Q: Which surface of the target does this nanobody cover? The target is an antibiotic biosynthesis monooxygenase from an unclassified Mesorhizobium.

Target sequence: MTQSPAKITAILTPHPGKAADLEALLVAMAPHCRAEPGNLRWDVWRNQANPECYILDELYRDRDAVEAHRGTPHYQDYLARIPSLADRSAFVLEAVSVS

Starting nanobody: EVQLVESGGGLVQPGGSLRLSCAASGFTLSSYPLYWVRQAPGKGLEWVATISGLTGKTYYVDSVKGRFTISRDNAKKSLYLQMNSLRAEDTAVYYCARLTVYEDSDTGEESLVFYRGQGTLVTVSS

Predicted starting complex, target first:
């Protein structure tokens, strides 16, 4: 249960004119994600050289925590809004060497 | 088996109203965000309206705010789009759609996948 953390990295490219709405959604969502019992990190980053590139750094204790995240009201609201705000690319990752 | 069947399209004059219906089966409506999207002749898909699964919050593209209302009836397994004050630019095939998260075990991608029906045509013409 506790030895296999699950990482999700998402890249969000806002649609034209939607960057402020996207950032507001992500910033508002972050405290709810961080309050989930199985969440270890949920951070929003922006590419310093390309301000139209947002990266979500998500880390969960295990796969069960990822499934719990997907069932939350804040995740469902995010899911409802993202297609209108941004193009999304995401990967589910396993650790190779992490501290 | 997920199925979505749209109905209620037709020919209407500018300023008129239509109510689109979507009969859904094979899933619990409140567990997924639900959408109306449309495709005008020669154009790509445009998202029109969304209702959030758990919270029931609604969202609209700017061009339809104040004119269109998305709603759902979980007991009847139905999604609706009330369209008022229709304009020629609203002419399109309208689809209801469900979004789901898909993990591809071969590529490691987590993607957003839409299930949609075959659509219902709305024509706004004088």

A: It covers a helical patch and the neighboring strand. CDR1 and CDR2 sit around the target's Gln76, Leu79, Ala80 and Pro83. CDR3 pairs with the target's backbone at Ala90 and Val92, and its glutamates reach target Arg63, Arg70 and Arg88. Every structure and binding outcome here is a computed prediction, with nothing measured.

Q: With that nanobody as the template, what comes of arginine in place of Ser52 and tyrosine in place of Gly108?

A: The variant is a far poorer predicted binder. Gly108 in CDR3 originally makes a backbone hydrogen bond with target Val92. A bulky ring may not fit there, but no reliable pose emerges to show which swap is responsible.

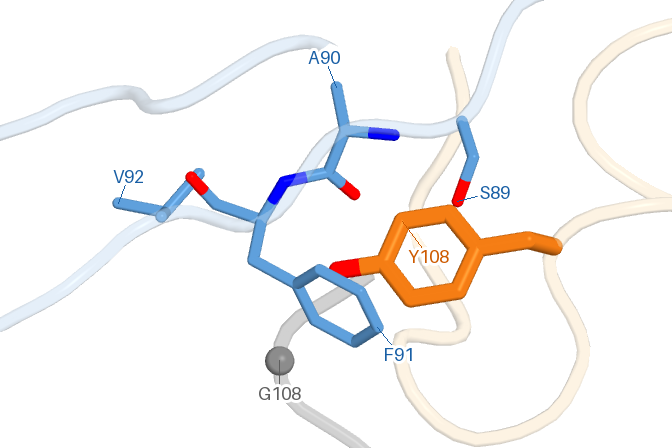
Tyrosine (orange) in place of Gly108 (gray), overlaid on the earlier pose beside target residues Ser89 to Val92 (blue). Only one of the repeated predictions is pictured each time, with dashes for its possible hydrogen bonds; the description keeps to bonds found in a majority of the models.

Q: What about valine in place of Pro33 and histidine in place of Ser52?

A: The modelled interaction gets stronger, and this becomes the template. In CDR2, Ser52 only grazes the helix, whereas His52 hydrogen-bonds to target Asp77, plausibly thanks to its longer reach. In CDR1, Val33 keeps the contact with target Ala80 and trades Leu79 for Gln76.

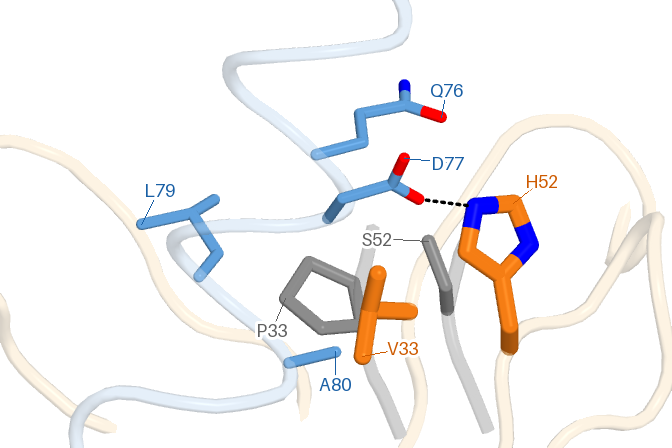
Valine in place of Pro33 and histidine in place of Ser52, with target Gln76, Asp77, Leu79 and Ala80.

Q: And arginine in place of Ser31, with serine in place of His52?

A: That pair is predicted to impair binding. Arg31 loses the backbone hydrogen bond that Ser31 makes to target Gln76. Ser52 bonds to that glutamine instead of target Asp77, apparently too little compensation.

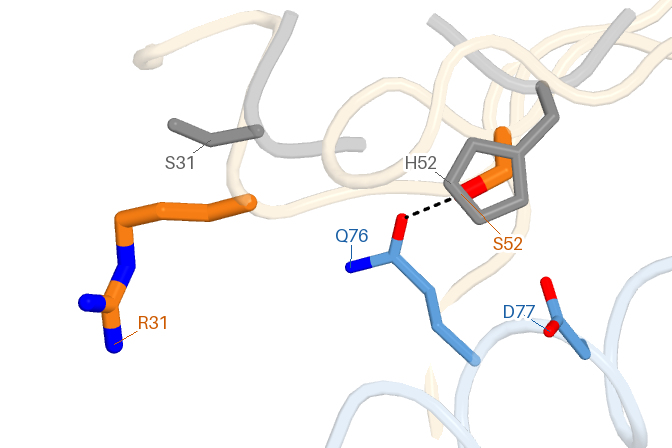
Serine in place of His52 and arginine in place of Ser31, near target Gln76 and Asp77.

Q: How does tyrosine in place of His52 fare with serine in place of Glu103?

A: It badly underperforms in silico. Tyr52 lies against the helix and bonds to the backbone of target Pro73, giving up the Asp77 hydrogen bond. In CDR3, the short, neutral Ser103 loses the salt bridges to target Arg63 and Arg70. Either loss could matter.

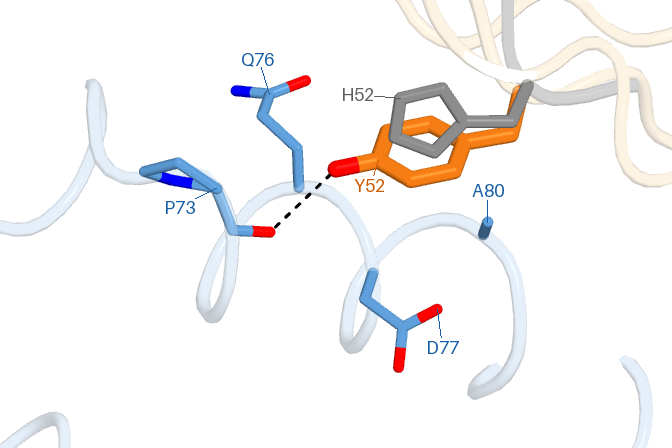
Tyrosine in place of His52, with target Pro73, Gln76, Asp77 and Ala80.

Q: Proline in place of Val33, and threonine in place of Ser111?

A: Predicted binding is essentially unchanged, so the template stays. Proline covers target Gln76 and Ala80 as valine does, and either residue at binder position 111 merely brushes target Arg88. This hints that the earlier gain depends little on valine.

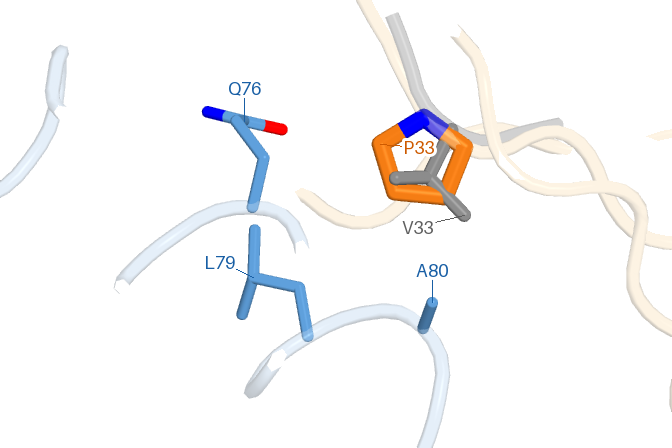
Proline in place of Val33, beside target Gln76, Leu79 and Ala80.

Q: What follows from histidine in place of Ser31 and leucine in place of Glu110?

A: The modelled interaction gets weaker. Leu110 keeps the backbone pairing with target Ala90 but cannot replace glutamate's salt bridges to target Arg70 and Arg88. The binder's Glu103 also loses its bridge to Arg70, and His31 lacks the backbone bond to target Gln76.

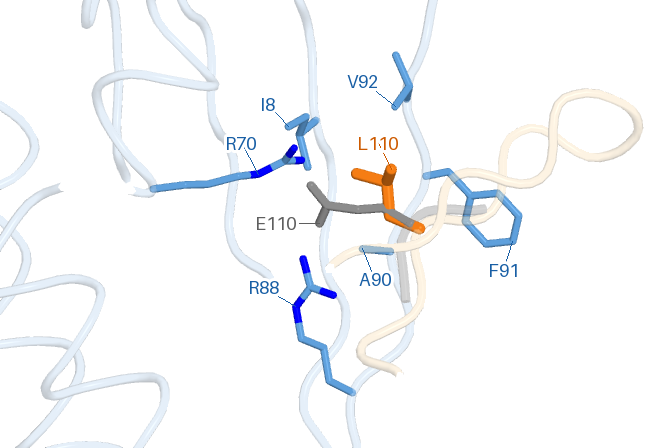
Leucine in place of Glu110, among target Ile8, Arg70, Arg88, Ala90 and Val92.

Q: And tyrosine in place of Thr50, with alanine in place of Glu110?

A: These swaps are predicted to destabilize the complex greatly. Ala110 retains its backbone hydrogen bonds but has no charge for the arginines. Tyr50 still touches target Ala80, yet binder Tyr35 and Trp47 lose contacts with the helix, perhaps through crowding.

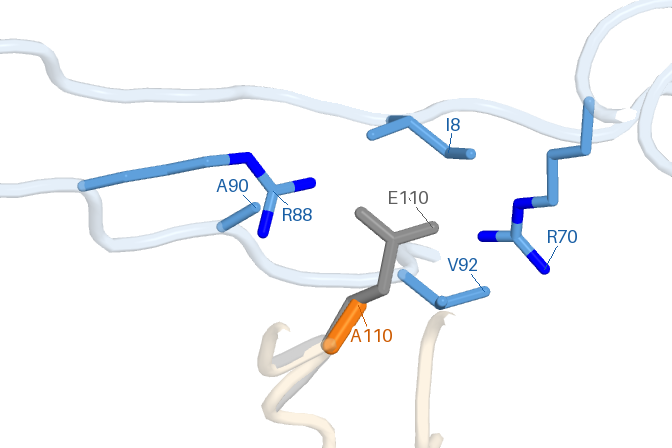
Alanine in place of Glu110, with target Arg70, Arg88 and Ala90.

Q: What of aspartate in place of Ser31 and serine in place of Thr50?

A: The variant is level with the template in silico and is not kept. Asp31 preserves the backbone bond to target Gln76, while Ser50 adds a hydrogen bond to the backbone of target Ala80. An extra contact need not bring a predicted gain.

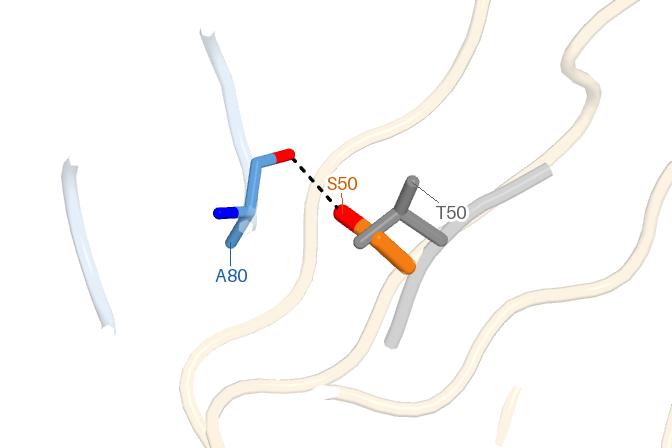
Serine in place of Thr50, next to target Ala80.

Q: Methionine in place of Thr107, with isoleucine in place of Glu110?

A: This is a poorer predicted binder. Thr107 only skims target Phe91, and methionine finds no lasting partner. Ile110 adds packing against target Phe91 and Val92, but that nonpolar contact seems not to repay the lost salt bridges.

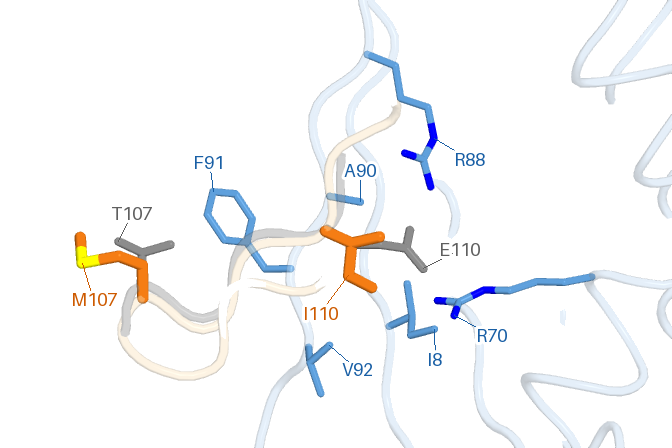
Isoleucine in place of Glu110 and methionine in place of Thr107, near target Arg70, Arg88, Phe91 and Val92.

Q: How about phenylalanine in place of Leu99 and glutamine in place of Glu110?

A: The modelled interaction gets much weaker, with no dependable pose. Leu99 in CDR3 normally rests on target Leu79, where a ring might be too large, and glutamine has glutamate's shape without its charge. Both explanations remain conjecture.

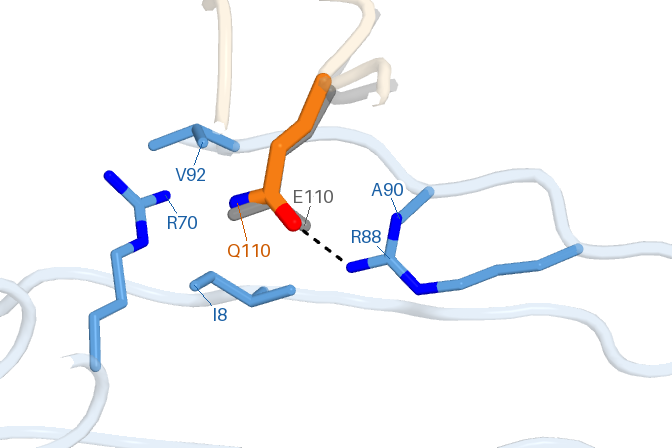
Glutamine in place of Glu110, with target Arg70, Arg88 and Ala90.

Q: What happens with aspartate in place of Glu109 and glutamate in place of Leu112?

A: They are predicted to impair binding severely. The shorter Asp109 loses contact with target Phe91. Leu112 lies against target Leu79 and Arg88, whereas Glu112 forms salt bridges to target Arg70 and Arg88 and a hydrogen bond to Tyr75. The pose shifts, possibly because the binder's acids now compete for the same arginines.

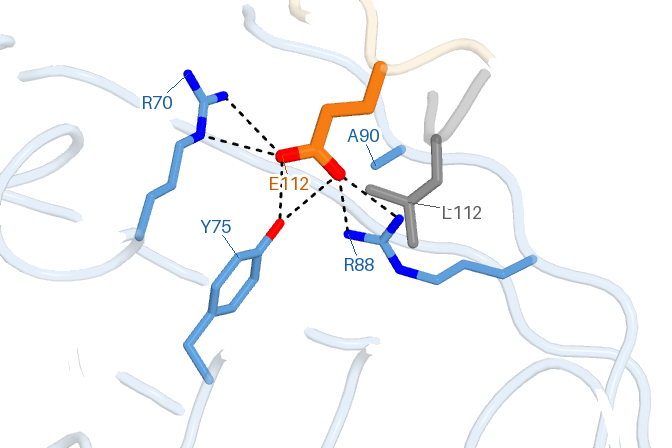
Glutamate in place of Leu112 near target Arg70, Tyr75 and Arg88, with the old binder overlaid on the new pose.

Q: And isoleucine in place of Ser31, with proline in place of Leu99?

A: This variant outperforms the template in silico and replaces it. Pro99 still rests on target Leu79, while Ile31 gives up the bond to target Gln76, so that bond appears dispensable. Nearby, binder Val33 gains contact with target Leu79, and binder Thr50 and His52 make new contacts with target Ala80, although some contacts with target Arg88 disappear. The loops may sit more snugly on the helix, but neither swap can be credited alone.

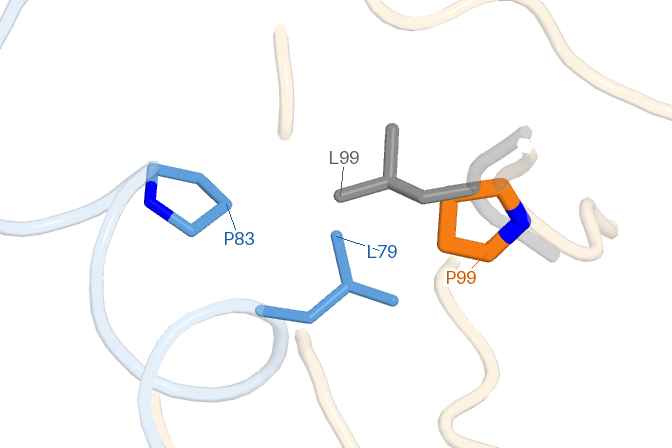
Proline in place of Leu99, beside target Leu79 and Pro83.

Q: Valine in place of Tyr35, and lysine in place of His52?

A: The result is a much poorer predicted binder that cannot be placed with confidence. In the template, Tyr35 of CDR1 hydrogen-bonds to the backbone of target Leu79 and leans on Pro83. Valine probably does neither, and flexible lysine may not reproduce histidine's fit at target Asp77 and Ala80.

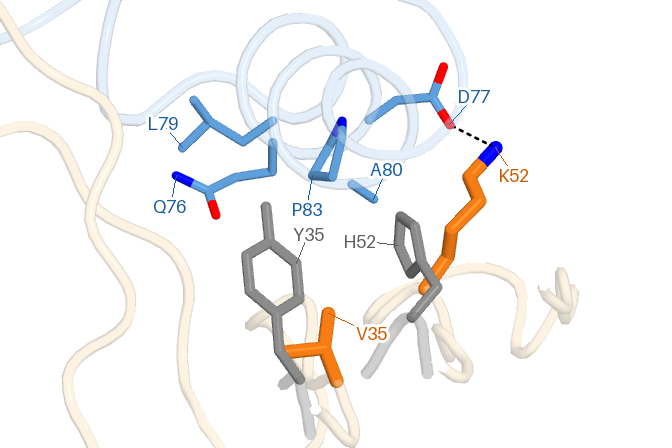
Lysine in place of His52 and valine in place of Tyr35, with target Asp77, Leu79, Ala80 and Pro83.

Q: What about tyrosine in place of Val101 and leucine in place of Glu110?

A: Together they are predicted to destabilize the complex. Val101 in CDR3 touches target Arg70, and tyrosine extends that contact to target Tyr75 and Arg88. However, Glu110's salt bridges vanish, as does the one from binder Glu103 to Arg70. Added packing again seems a poor exchange for charge pairing.

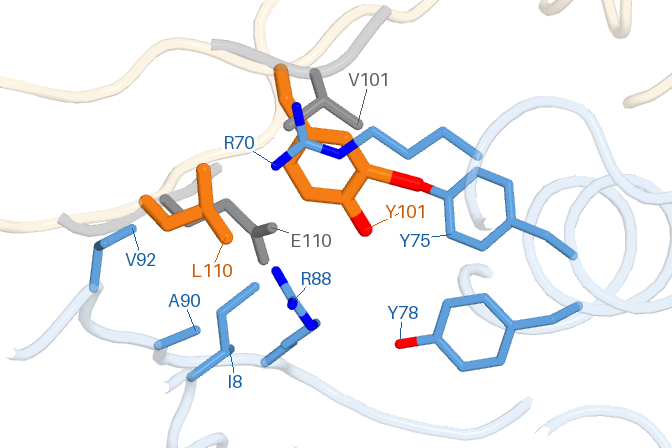
Leucine in place of Glu110 and tyrosine in place of Val101, among target Arg70, Tyr75, Arg88 and Ala90.

Q: How does phenylalanine in place of Tyr35 do with arginine in place of Tyr59?

A: It underperforms by a wide margin in silico, and the pose moves. Lacking the hydroxyl, Phe35 loses the bond to target Leu79 and sits on Ala80. In CDR2, Tyr59 lies against target Ala80 and Arg81, whereas Arg59 makes no stable contact, perhaps because Arg81 repels it.

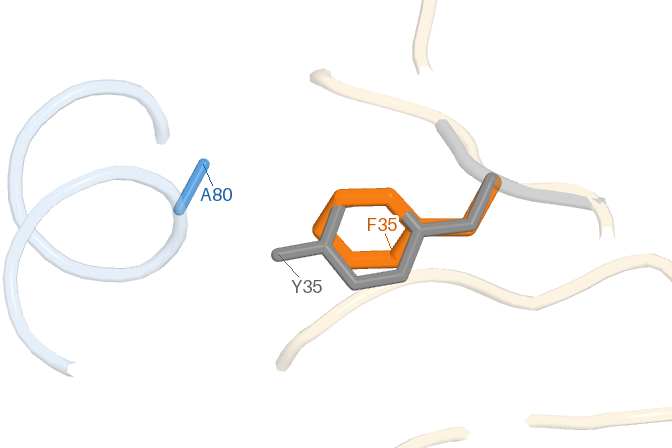
Phenylalanine in place of Tyr35 near target Ala80, with the old binder overlaid on the new pose.

Q: Arginine in place of Tyr35, with leucine in place of Pro99?

A: The modelled interaction gets far weaker, leaving no trustworthy pose. Leu99 fits against target Leu79 in earlier templates, so suspicion falls on putting a charge where tyrosine meets target Leu79 and Pro83, though that swap is not isolated.

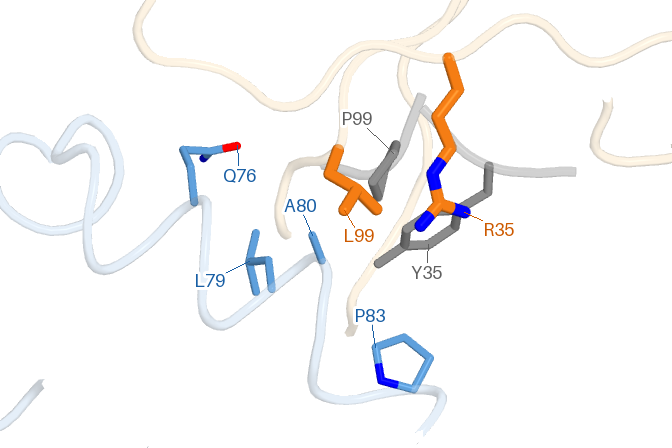
Leucine in place of Pro99 and arginine in place of Tyr35, with target Leu79, Ala80 and Pro83.

Q: And glycine in place of His52, with arginine in place of Glu109?

A: This pair is predicted to impair binding. Arg109 keeps the contact with target Phe91 and adds a hydrogen bond to target Ser89. Gly52 has no side chain to reach target Asp77 and hardly meets Ala80, which may outweigh that addition.

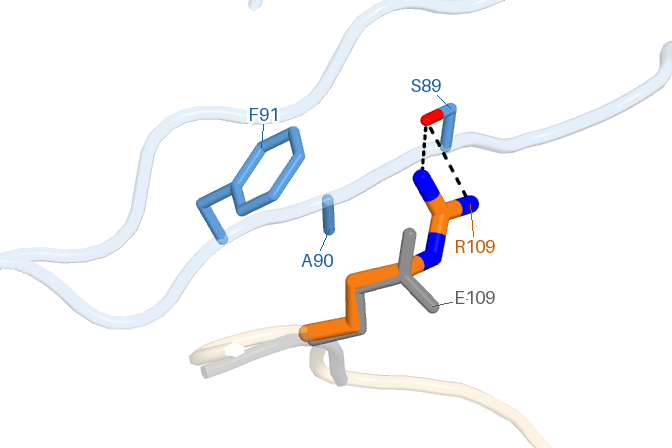
Arginine in place of Glu109, beside target Ser89, Ala90 and Phe91.

Q: Which design comes out best overall?

A: The template carrying Ile31, Val33, His52 and Pro99. It is a far better predicted binder than the starting nanobody, although confidence in its interface is only moderate.

Its sequence: EVQLVESGGGLVQPGGSLRLSCAASGFTLSIYVLYWVRQAPGKGLEWVATIHGLTGKTYYVDSVKGRFTISRDNAKKSLYLQMNSLRAEDTAVYYCARPTVYEDSDTGEESLVFYRGQGTLVTVSS

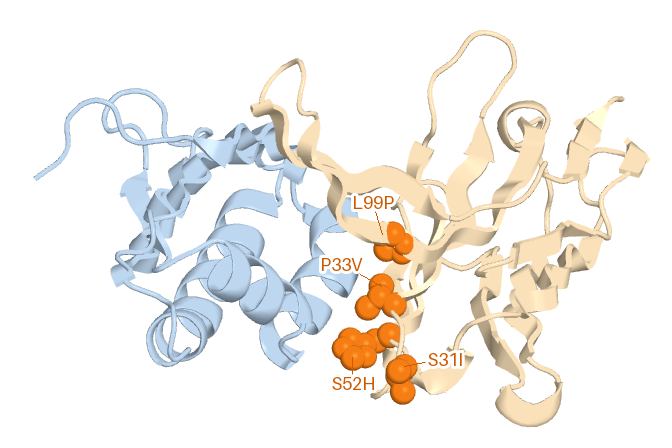
The final complex, with the target pale blue, the binder pale orange and side chains that differ from the start as orange spheres.

Q: What does this target want from a binder?

A: At the helical patch, the predictions favor compact binder residues at 33, 50 and 99 around target Leu79 and Ala80. They also favor binder Tyr35 for its ring and hydroxyl, His52 for its reach to target Asp77, and Tyr59 against target Arg81.

In CDR3, they favor Glu103 and Glu110 facing the target's arginines, Gly108 pairing with the strand, and a nonpolar Leu112. They argue against neutralizing those glutamates, adding an acid at 112, replacing Tyr35, or putting aromatic bulk at 50, 99 or 108. Because the swaps come in pairs, each preference for a single position remains an inference.